# Fitting an antibody Fv to GTP pyrophosphokinase

The antibody covers a largely helical patch of GTP pyrophosphokinase from the Terrabacteria group, where polar and charged side chains lie beside exposed hydrophobic ones. All structures and binding outcomes here are computed, not measured.

Target: MIYTTLTKEALKIAYEAHKEQLDKSGLPYIFHPFYLASKMKGEYSICVALLHGVVEDSNYTINDLIGAGFLLEVIEAIRMLIYSKDSLYFDYIKEIKNNMLAAIVKIEDLKHNSDLTRLNQITIRG

Starting design: VH: QVQLVESGGGVVQPGRSLRLSCASSGFTLSSYEMHWVRQPPGKGLEWVAFIRGDGDKKYYSDSVKGRFTISRDNSKNTVYLQMNSLRAEDTALYYCARDSTDKSGYVYLDYWGQGTLVTVSS VL: EIVLTQSPSSLSASVQDRVTITCRASQVISKNLAWFQQKPGKAPKLLIYAASTLQSGVPSRFRGSGSGTDFTLTISSLQPEDFATYYCQQTLKFPFTFGGGTKVDIK

Co-folded model of the target and the binder:
């Protein structure tokens, strides 16, 4: 994982946002964004991987990421990854395919969620 | 239904302090990020400050940083702006505004109060 | 800080005219732009966010377009109630700066 000012800030935010969260197997949830980041090859994709669930799954907001100084490409990719319960899952996936950073991170997110050792589930039914 | 009402403005001398209040109704204040925006008489809009729903993160324009403090009391449905070391250039109508986010994560200021006037003059 | 330059600073138009107002950002902001209408003695009113999304209750004669650095607010058929000052705002970075405003007056 490339360490830059931004990837270090993303790592700190992800840790604070997720440090008390557990996955469905009872493991620390923070391992998920760290695993995704380990598959990324660039600064921006590492930041998106670390931050992809921060807005959706914590009290952090897009404005927090703006205030921390993340760049436009990172913010836009995170916006694409925000899952809305009002949206059909297939419509959500179609939107993500139009953004390269979001698509790369979502592909690894789907692979990790389908990993039999984690028991995470794709929530296509709701 | 959504309503924001600012108060606490007035005429003060340079170097003095004022505290503005923004009373909210018709929504759950703790679920929303809030802003202060000001408008000098006859001039344009200037963003002043931001506060997160839980009050934990705050951001300020450079023109007020170190002098102004935004805060909130969600149990009283109120946002505050403490203005210290006031200067003539702080003379403006002060609005509070509600920050909303659409399902795609775009933010916007959808509801505004009518403002409270602060005049800083010697 | 992201500077927004609105043009023109003022214009005069007749009822039913097509009015076009531009906003240029000092750096790329993608679709992180909102438009506000303000009448004298009143608070700003949100018209458009995300560059082109019309706020609920806003007449369809208002249209936002653009992405990146160049943005346009168009009023397709100006009505008497549309004489006001219009502001753009960027929402990419704090401070969430505004443009200098465009005053639309009766010709």
């Amino acid at each position: 994982m490339i360490y830059t000012t931004l990837t270090k800030e993303a790592l700190k935010i992800a840790y604070e946002a997720h440090k008390e969260q557990l996955d469905k197997s009872g493991l620390p949830y923070i391992f998920h964004p760290f695993y995704l980041a380990s598959k990324m090859k660039g600064e921006y994709s590492i930041c998106v991987a670390l931050l992809h669930g921060v807005v959706e799954d914590s009290n952090y907001t897009i404005n927090d990421l703006i205030g921390a100084g993340f760049l436009l490409e990172v913010i836009e990719a995170i916006r694409m990854l925000i899952y809305s319960k009002d949206s059909l899952y297939f419509d959500y996936i179609k939107e993500i395919k139009n953004n390269m950073l979001a698509a790369i991170v979502k592909i690894e997110d789907l692979k990790h969620n389908s990993d039999l050792t984690r028991l995470n589930q794709i929530t296509i039914r709701g | 239904q959504v309503q924001l009402v600012e108060s606490g403005g007035g005429v003060v001398q340079p170097g003095r302090s004022l505290r503005l209040s923004c009373a909210s109704s018709g929504f759950t204040l703790s679920s929303y990020e809030m802003h202060w925006v000001r408008q000098p008489p006859g001039k344009g809009l200037e963003w002043v400050a931001f506060i997160r729903g839980d009050g934990d993160k705050k951001y300020y324009s450079d023109s007020v940083k170190g002098r102004f403090t935004i805060s909130r009391d969600n149990s009283k449905n109120t946002v505050y702006l403490q203005m210290n070391s006031l200067r003539a250039e702080d003379t403006a109508l002060y609005y509070c505004a509600r920050d909303s986010t659409d399902k795609s994560g775009y933010v916007y200021l959808d509801y505004w109060g009518q403002g409270t006037l602060v005049t800083v003059s010697s | 800080e992201i500077v927004l330059t609105q043009s023109p600073s003022s214009l005069s138009a007749s009822v039913q005219d097509r009015v076009t107002i531009t906003c240029r950002a000092s750096q790329v902001i993608s679709k992180n732009l909102a438009w506000f209408q303000q009448k004298p003695g009143k608070a700003p009113k949100l018209l458009i966010y995300a560059a082109s999304t019309l706020q609920s209750g806003v007449p369809s004669r208002f249209r936002g377009s653009g992405s990146g650095t160049d943005f346009t607010l168009t009023i397709s058929s100006l009505q008497p109630e549309d004489f006001a000052t219009y502001y753009c705002q960027q929402t990419l970075k704090f401070p969430f700066t505004f443009g200098g405003g465009t005053k639309v007056d009766i010709k």

Numbering is sequential along each chain. Binder residues are marked VH or VL, and unmarked residues belong to the target. Each mutant builds on the running best, initially the starting design.

## VH S104T

VH Ser104, in CDR-H3, only grazes Arg79. Does threonine help or hurt predicted binding?

Neither, so serine stays. Threonine brushes Arg79 and Ile82, apparently too lightly to matter.

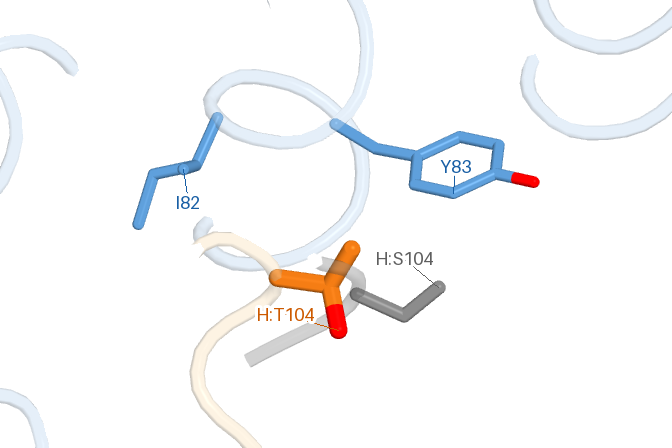
VH S104T near Ile82 and Tyr83, with the old side chain gray, the new one orange and target residues blue. Throughout, dashed lines are the polar contacts of just the one model drawn; the text goes by what most predictions agree on, which may be fewer bonds.

## VL S30G

VL Ser30, in CDR-L1, rests against Leu72 and Glu76. True or false: the glycine mutant would outperform the running best.

True, in the prediction, and the change is kept. Glycine hardly reaches Leu72, suggesting that a side chain here crowds the target helix.

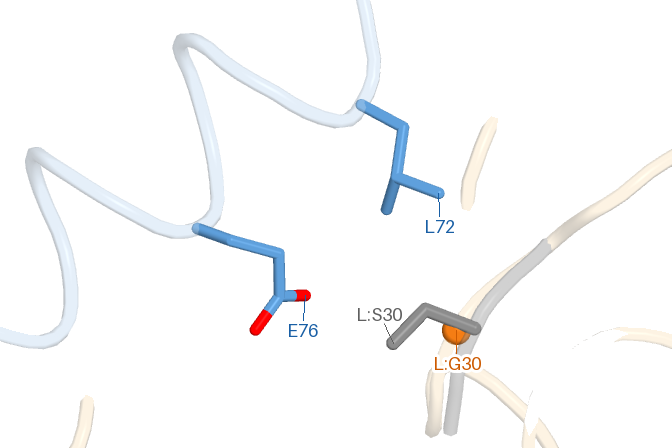
VL S30G beside Leu72 and Glu76.

## VH S104Y

VH Ser104, with its faint Arg79 contact, becomes tyrosine. Would this be expected to raise or lower binding?

Raise it, most likely, making this the running best. The ring lies against Tyr83, though that contact need not be the cause, since losing serine may also alter the loop's preferred shape.

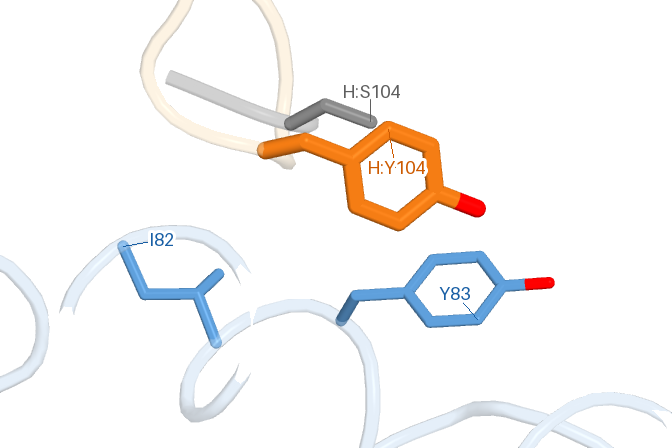
VH S104Y near Ile82 and Tyr83.

## VL F94Y

VL Phe94, in CDR-L3, covers Asn63, Ile66 and Gly67. What happens to binding when tyrosine replaces it?

It is predicted to fall sharply, so phenylalanine stays. Tyrosine keeps those contacts and hydrogen-bonds to Asn63. Elsewhere, VH Tyr106 and VL Asn32 gain bonds to Glu76, while VH Val107 leaves Ile62. These contacts do not readily explain the loss, though burying a hydroxyl may be costly.

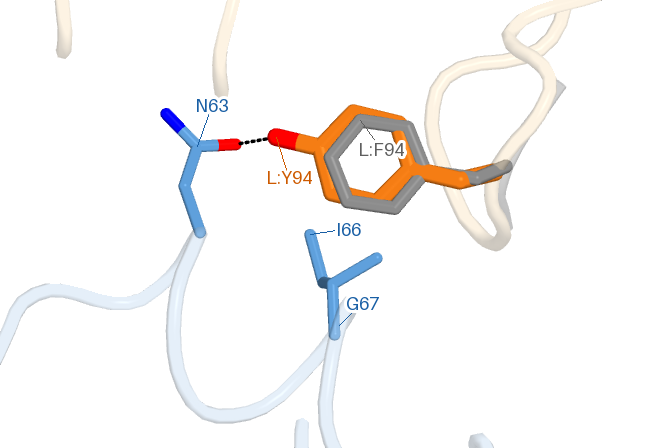
VL F94Y against Asn63, Ile66 and Gly67.

## VL G30L

VL Gly30 just skims Leu72 and Glu76. Will the target be bound less tightly with leucine here?

Yes, far less tightly by prediction, and glycine stays. Leucine presses on both residues, VL Asn32 gains a bond to Glu76, and VH Val107 loses Ile62. The added bulk may shift the antibody's seating.

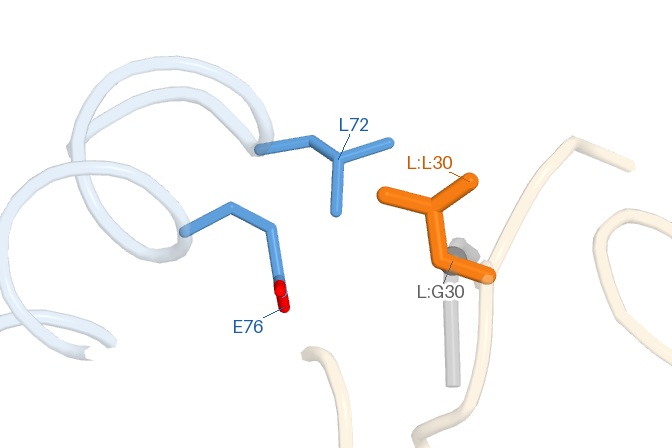
VL G30L beside Leu72 and Glu76.

## VH Y59T

VH Tyr59, in CDR-H2, lies over Gly67 and hydrogen-bonds to its backbone. Does threonine help or hurt?

It hurts modelled binding and is dropped. Threonine makes no lasting target contact, probably because it is too short.

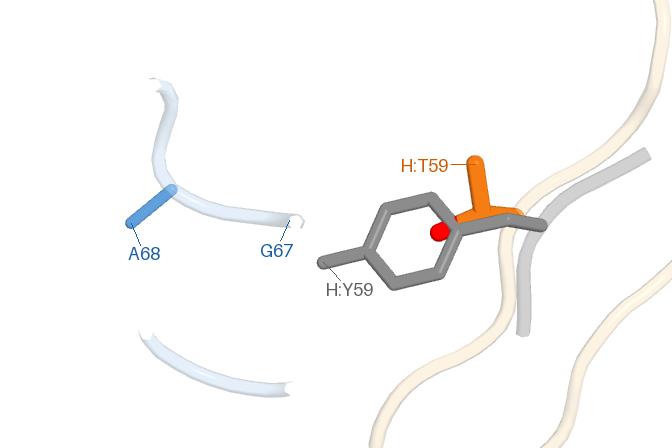
VH Y59T near Gly67 and Ala68.

## VH Y59R

Arginine now replaces VH Tyr59, the partner of Gly67. True or false: this mutant would bind better than the running best.

False, it is predicted to underperform, so tyrosine stays. Arginine does reach Gly67 but lacks the backbone hydrogen bond. A flat ring may also cover glycine better than a flexible chain does.

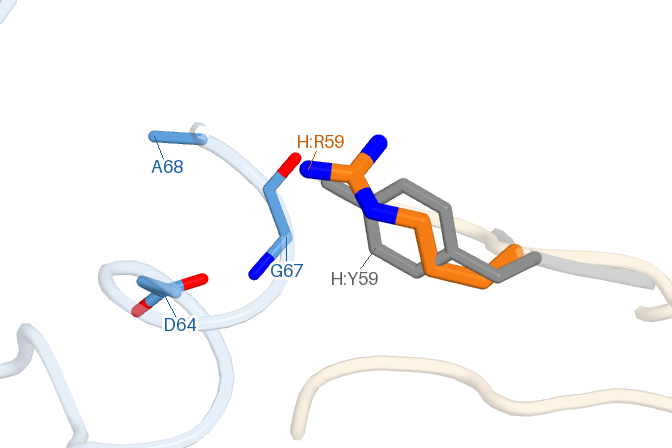
VH Y59R near Asp64, Gly67 and Ala68.

## VH Y104G

VH Tyr104 leans on Tyr83. Would glycine be expected to raise or lower binding?

Neither; predicted binding is about level, and tyrosine remains. Glycine grazes Val55, Ile62, Arg79 and Ile82, and VH Val107 loses Ile62. Neighboring VH Lys103 now meets Val55 and bonds to the backbones of Val55 and Ser58, so a more flexible loop may compensate for the missing ring.

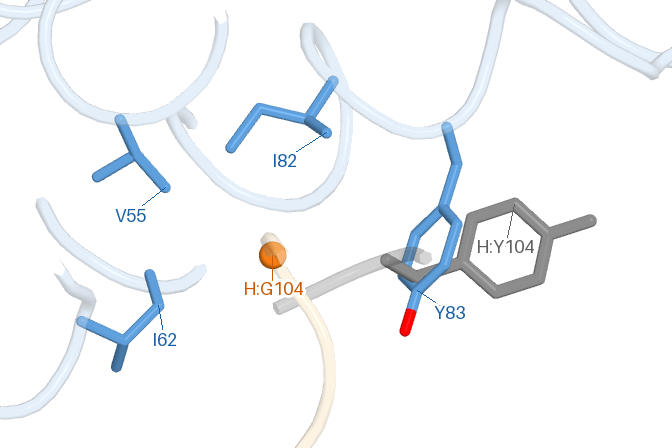
VH Y104G with Val55, Ile62, Ile82 and Tyr83.

## VL N32A

VL Asn32, in CDR-L1, hydrogen-bonds to Arg79. What happens to binding in the alanine mutant?

Computed binding drops steeply, and asparagine is retained. Alanine has no stable hold on the target, while VH Tyr106 gains a bond to Glu76 and VH Val107 loses Ile62. Depriving Arg79 of a polar partner is the likely cost.

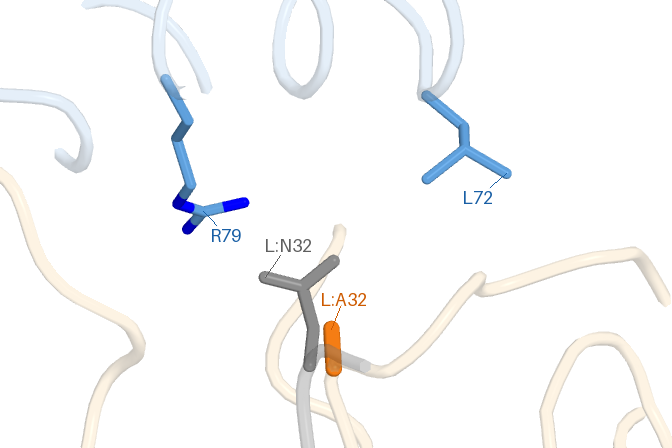
VL N32A near Leu72 and Arg79.

## VH Y104K

VH Tyr104, resting on Tyr83, becomes lysine. Will the target be bound less tightly?

No, it is predicted to be bound more tightly, and lysine joins the running best. It hydrogen-bonds to the backbone of Ile82, in a target loop. A long, flexible donor plausibly suits an exposed carbonyl there.

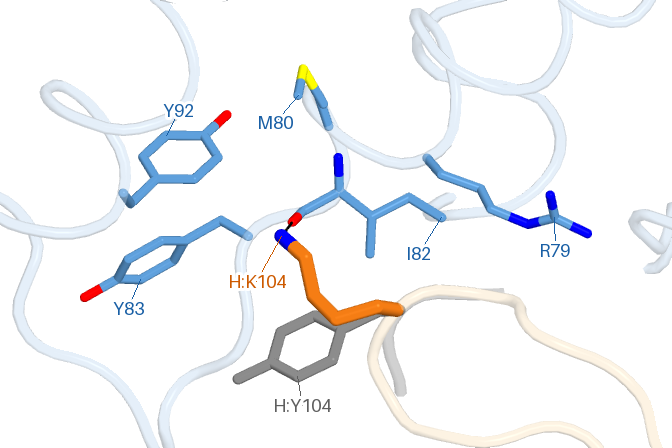
VH Y104K with Arg79, Met80, Ile82, Tyr83 and Tyr92.

## VL G30S

VL Gly30 has only glancing contact with Leu72 and Glu76. Does restoring serine help or hurt?

It hurts predicted binding, so glycine stays. Serine sits against Leu72 and hydrogen-bonds to Glu76, but that bond apparently cannot repay the space it takes or the backbone freedom lost.

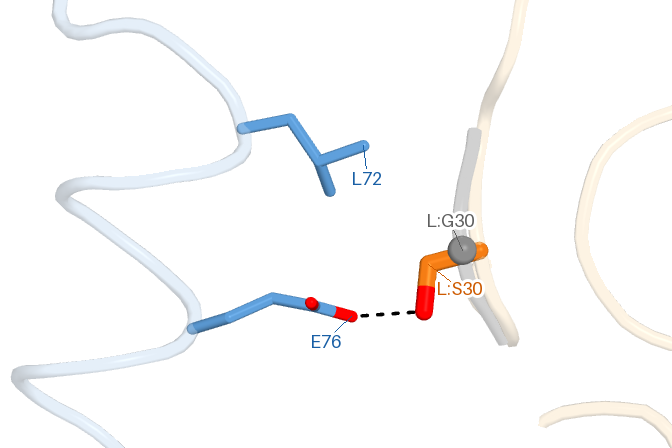
VL G30S beside Leu72 and Glu76.

## VL L92S

VL Leu92, in CDR-L3, nestles against Leu72. True or false: the serine mutant would outperform the running best.

False, the two roughly tie in predicted binding, and leucine is kept. Serine only brushes Ile66 and Leu72, suggesting that the original hydrophobic contact contributes little.

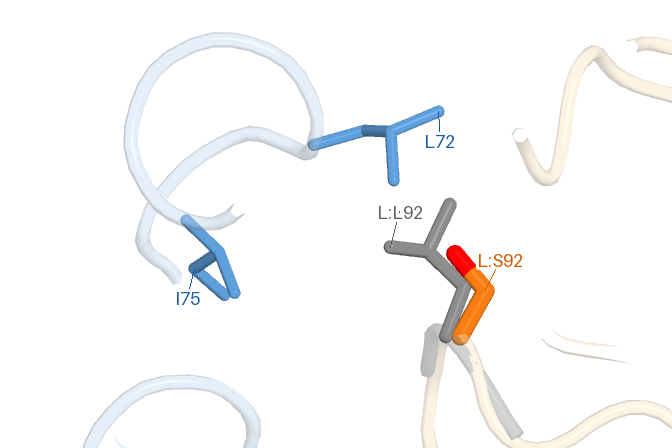
VL L92S near Leu72 and Ile75.

## VH E33F

VH Glu33, in CDR-H1, fits against Thr61 and Asn63 and hydrogen-bonds to both, despite the like charge of nearby Asp64. Would phenylalanine be expected to raise or lower binding?

Lower it greatly, most likely, so glutamate stays. The mutant cannot be placed reliably on the target, leaving its contacts unknown. A bulky ring unable to form those bonds probably costs more than relieving the repulsion saves.

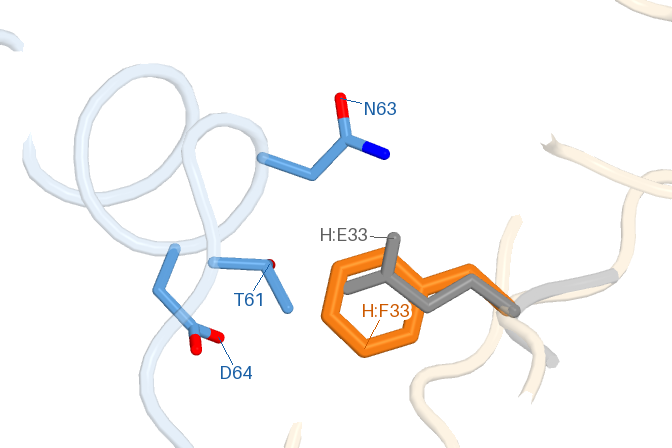
VH E33F laid onto the earlier design's pose, with Thr61, Asn63 and Asp64.

## VH K104T

VH Lys104 bonds to the backbone of Ile82. What happens to binding with threonine in its place?

It is expected to fall a long way, and lysine stays. Threonine holds no steady contact, presumably because its short, branched side chain cannot span the gap.

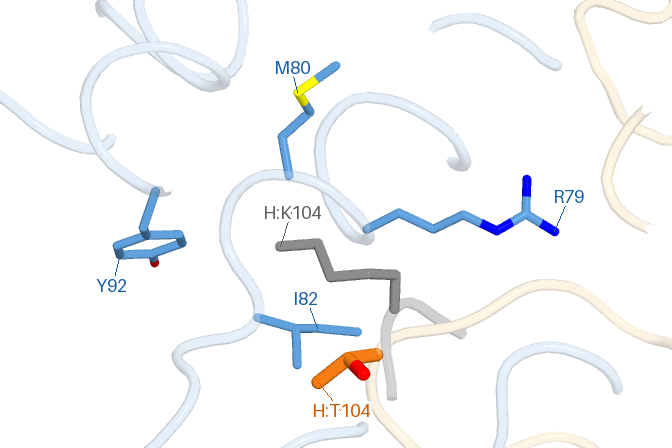
VH K104T with Arg79, Met80, Ile82 and Tyr92.

## What the target favors

The overall best carries VH S104K/VL S30G and is predicted to bind far better than the start.

Final design: VH: QVQLVESGGGVVQPGRSLRLSCASSGFTLSSYEMHWVRQPPGKGLEWVAFIRGDGDKKYYSDSVKGRFTISRDNSKNTVYLQMNSLRAEDTALYYCARDSTDKKGYVYLDYWGQGTLVTVSS VL: EIVLTQSPSSLSASVQDRVTITCRASQVIGKNLAWFQQKPGKAPKLLIYAASTLQSGVPSRFRGSGSGTDFTLTISSLQPEDFATYYCQQTLKFPFTFGGGTKVDIK

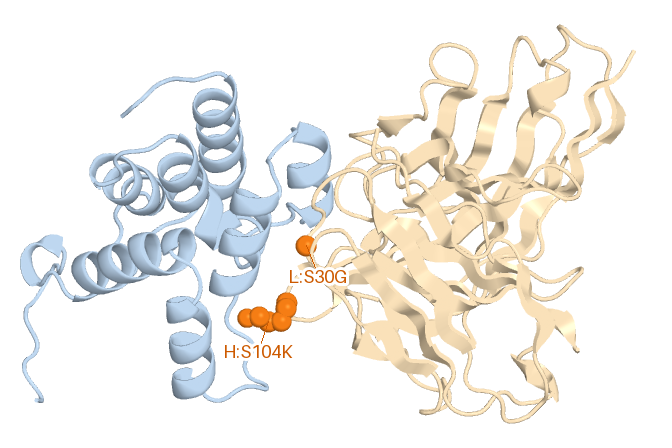
The final complex, target pale blue and binder pale orange, with the changes VH S104K/VL S30G as orange spheres.

The predictions favor hydrogen-bonding partners at key polar sites: VH Glu33 for Thr61 and Asn63, VL Asn32 for Arg79, and VH Lys104 for the Ile82 backbone. Over Gly67 they prefer the rings of VH Tyr59 and VL Phe94, and beside Leu72 and Glu76 they prefer the room left by VL Gly30. VL position 92 accepts leucine or serine.

Other modelled contacts remain untested, including the salt bridge from VH Arg52 to Asp64, the bond from VH Asp99 to Asn63, and VL Phe96 against Ile66.

The predictions argue against bulk at VL 30, a ring hydroxyl at VL 94, nonpolar replacements at VH 33 or VL 32, threonine or arginine at VH 59, and short hydroxyl side chains at VH 104. An extra contact alone does not assure better predicted binding.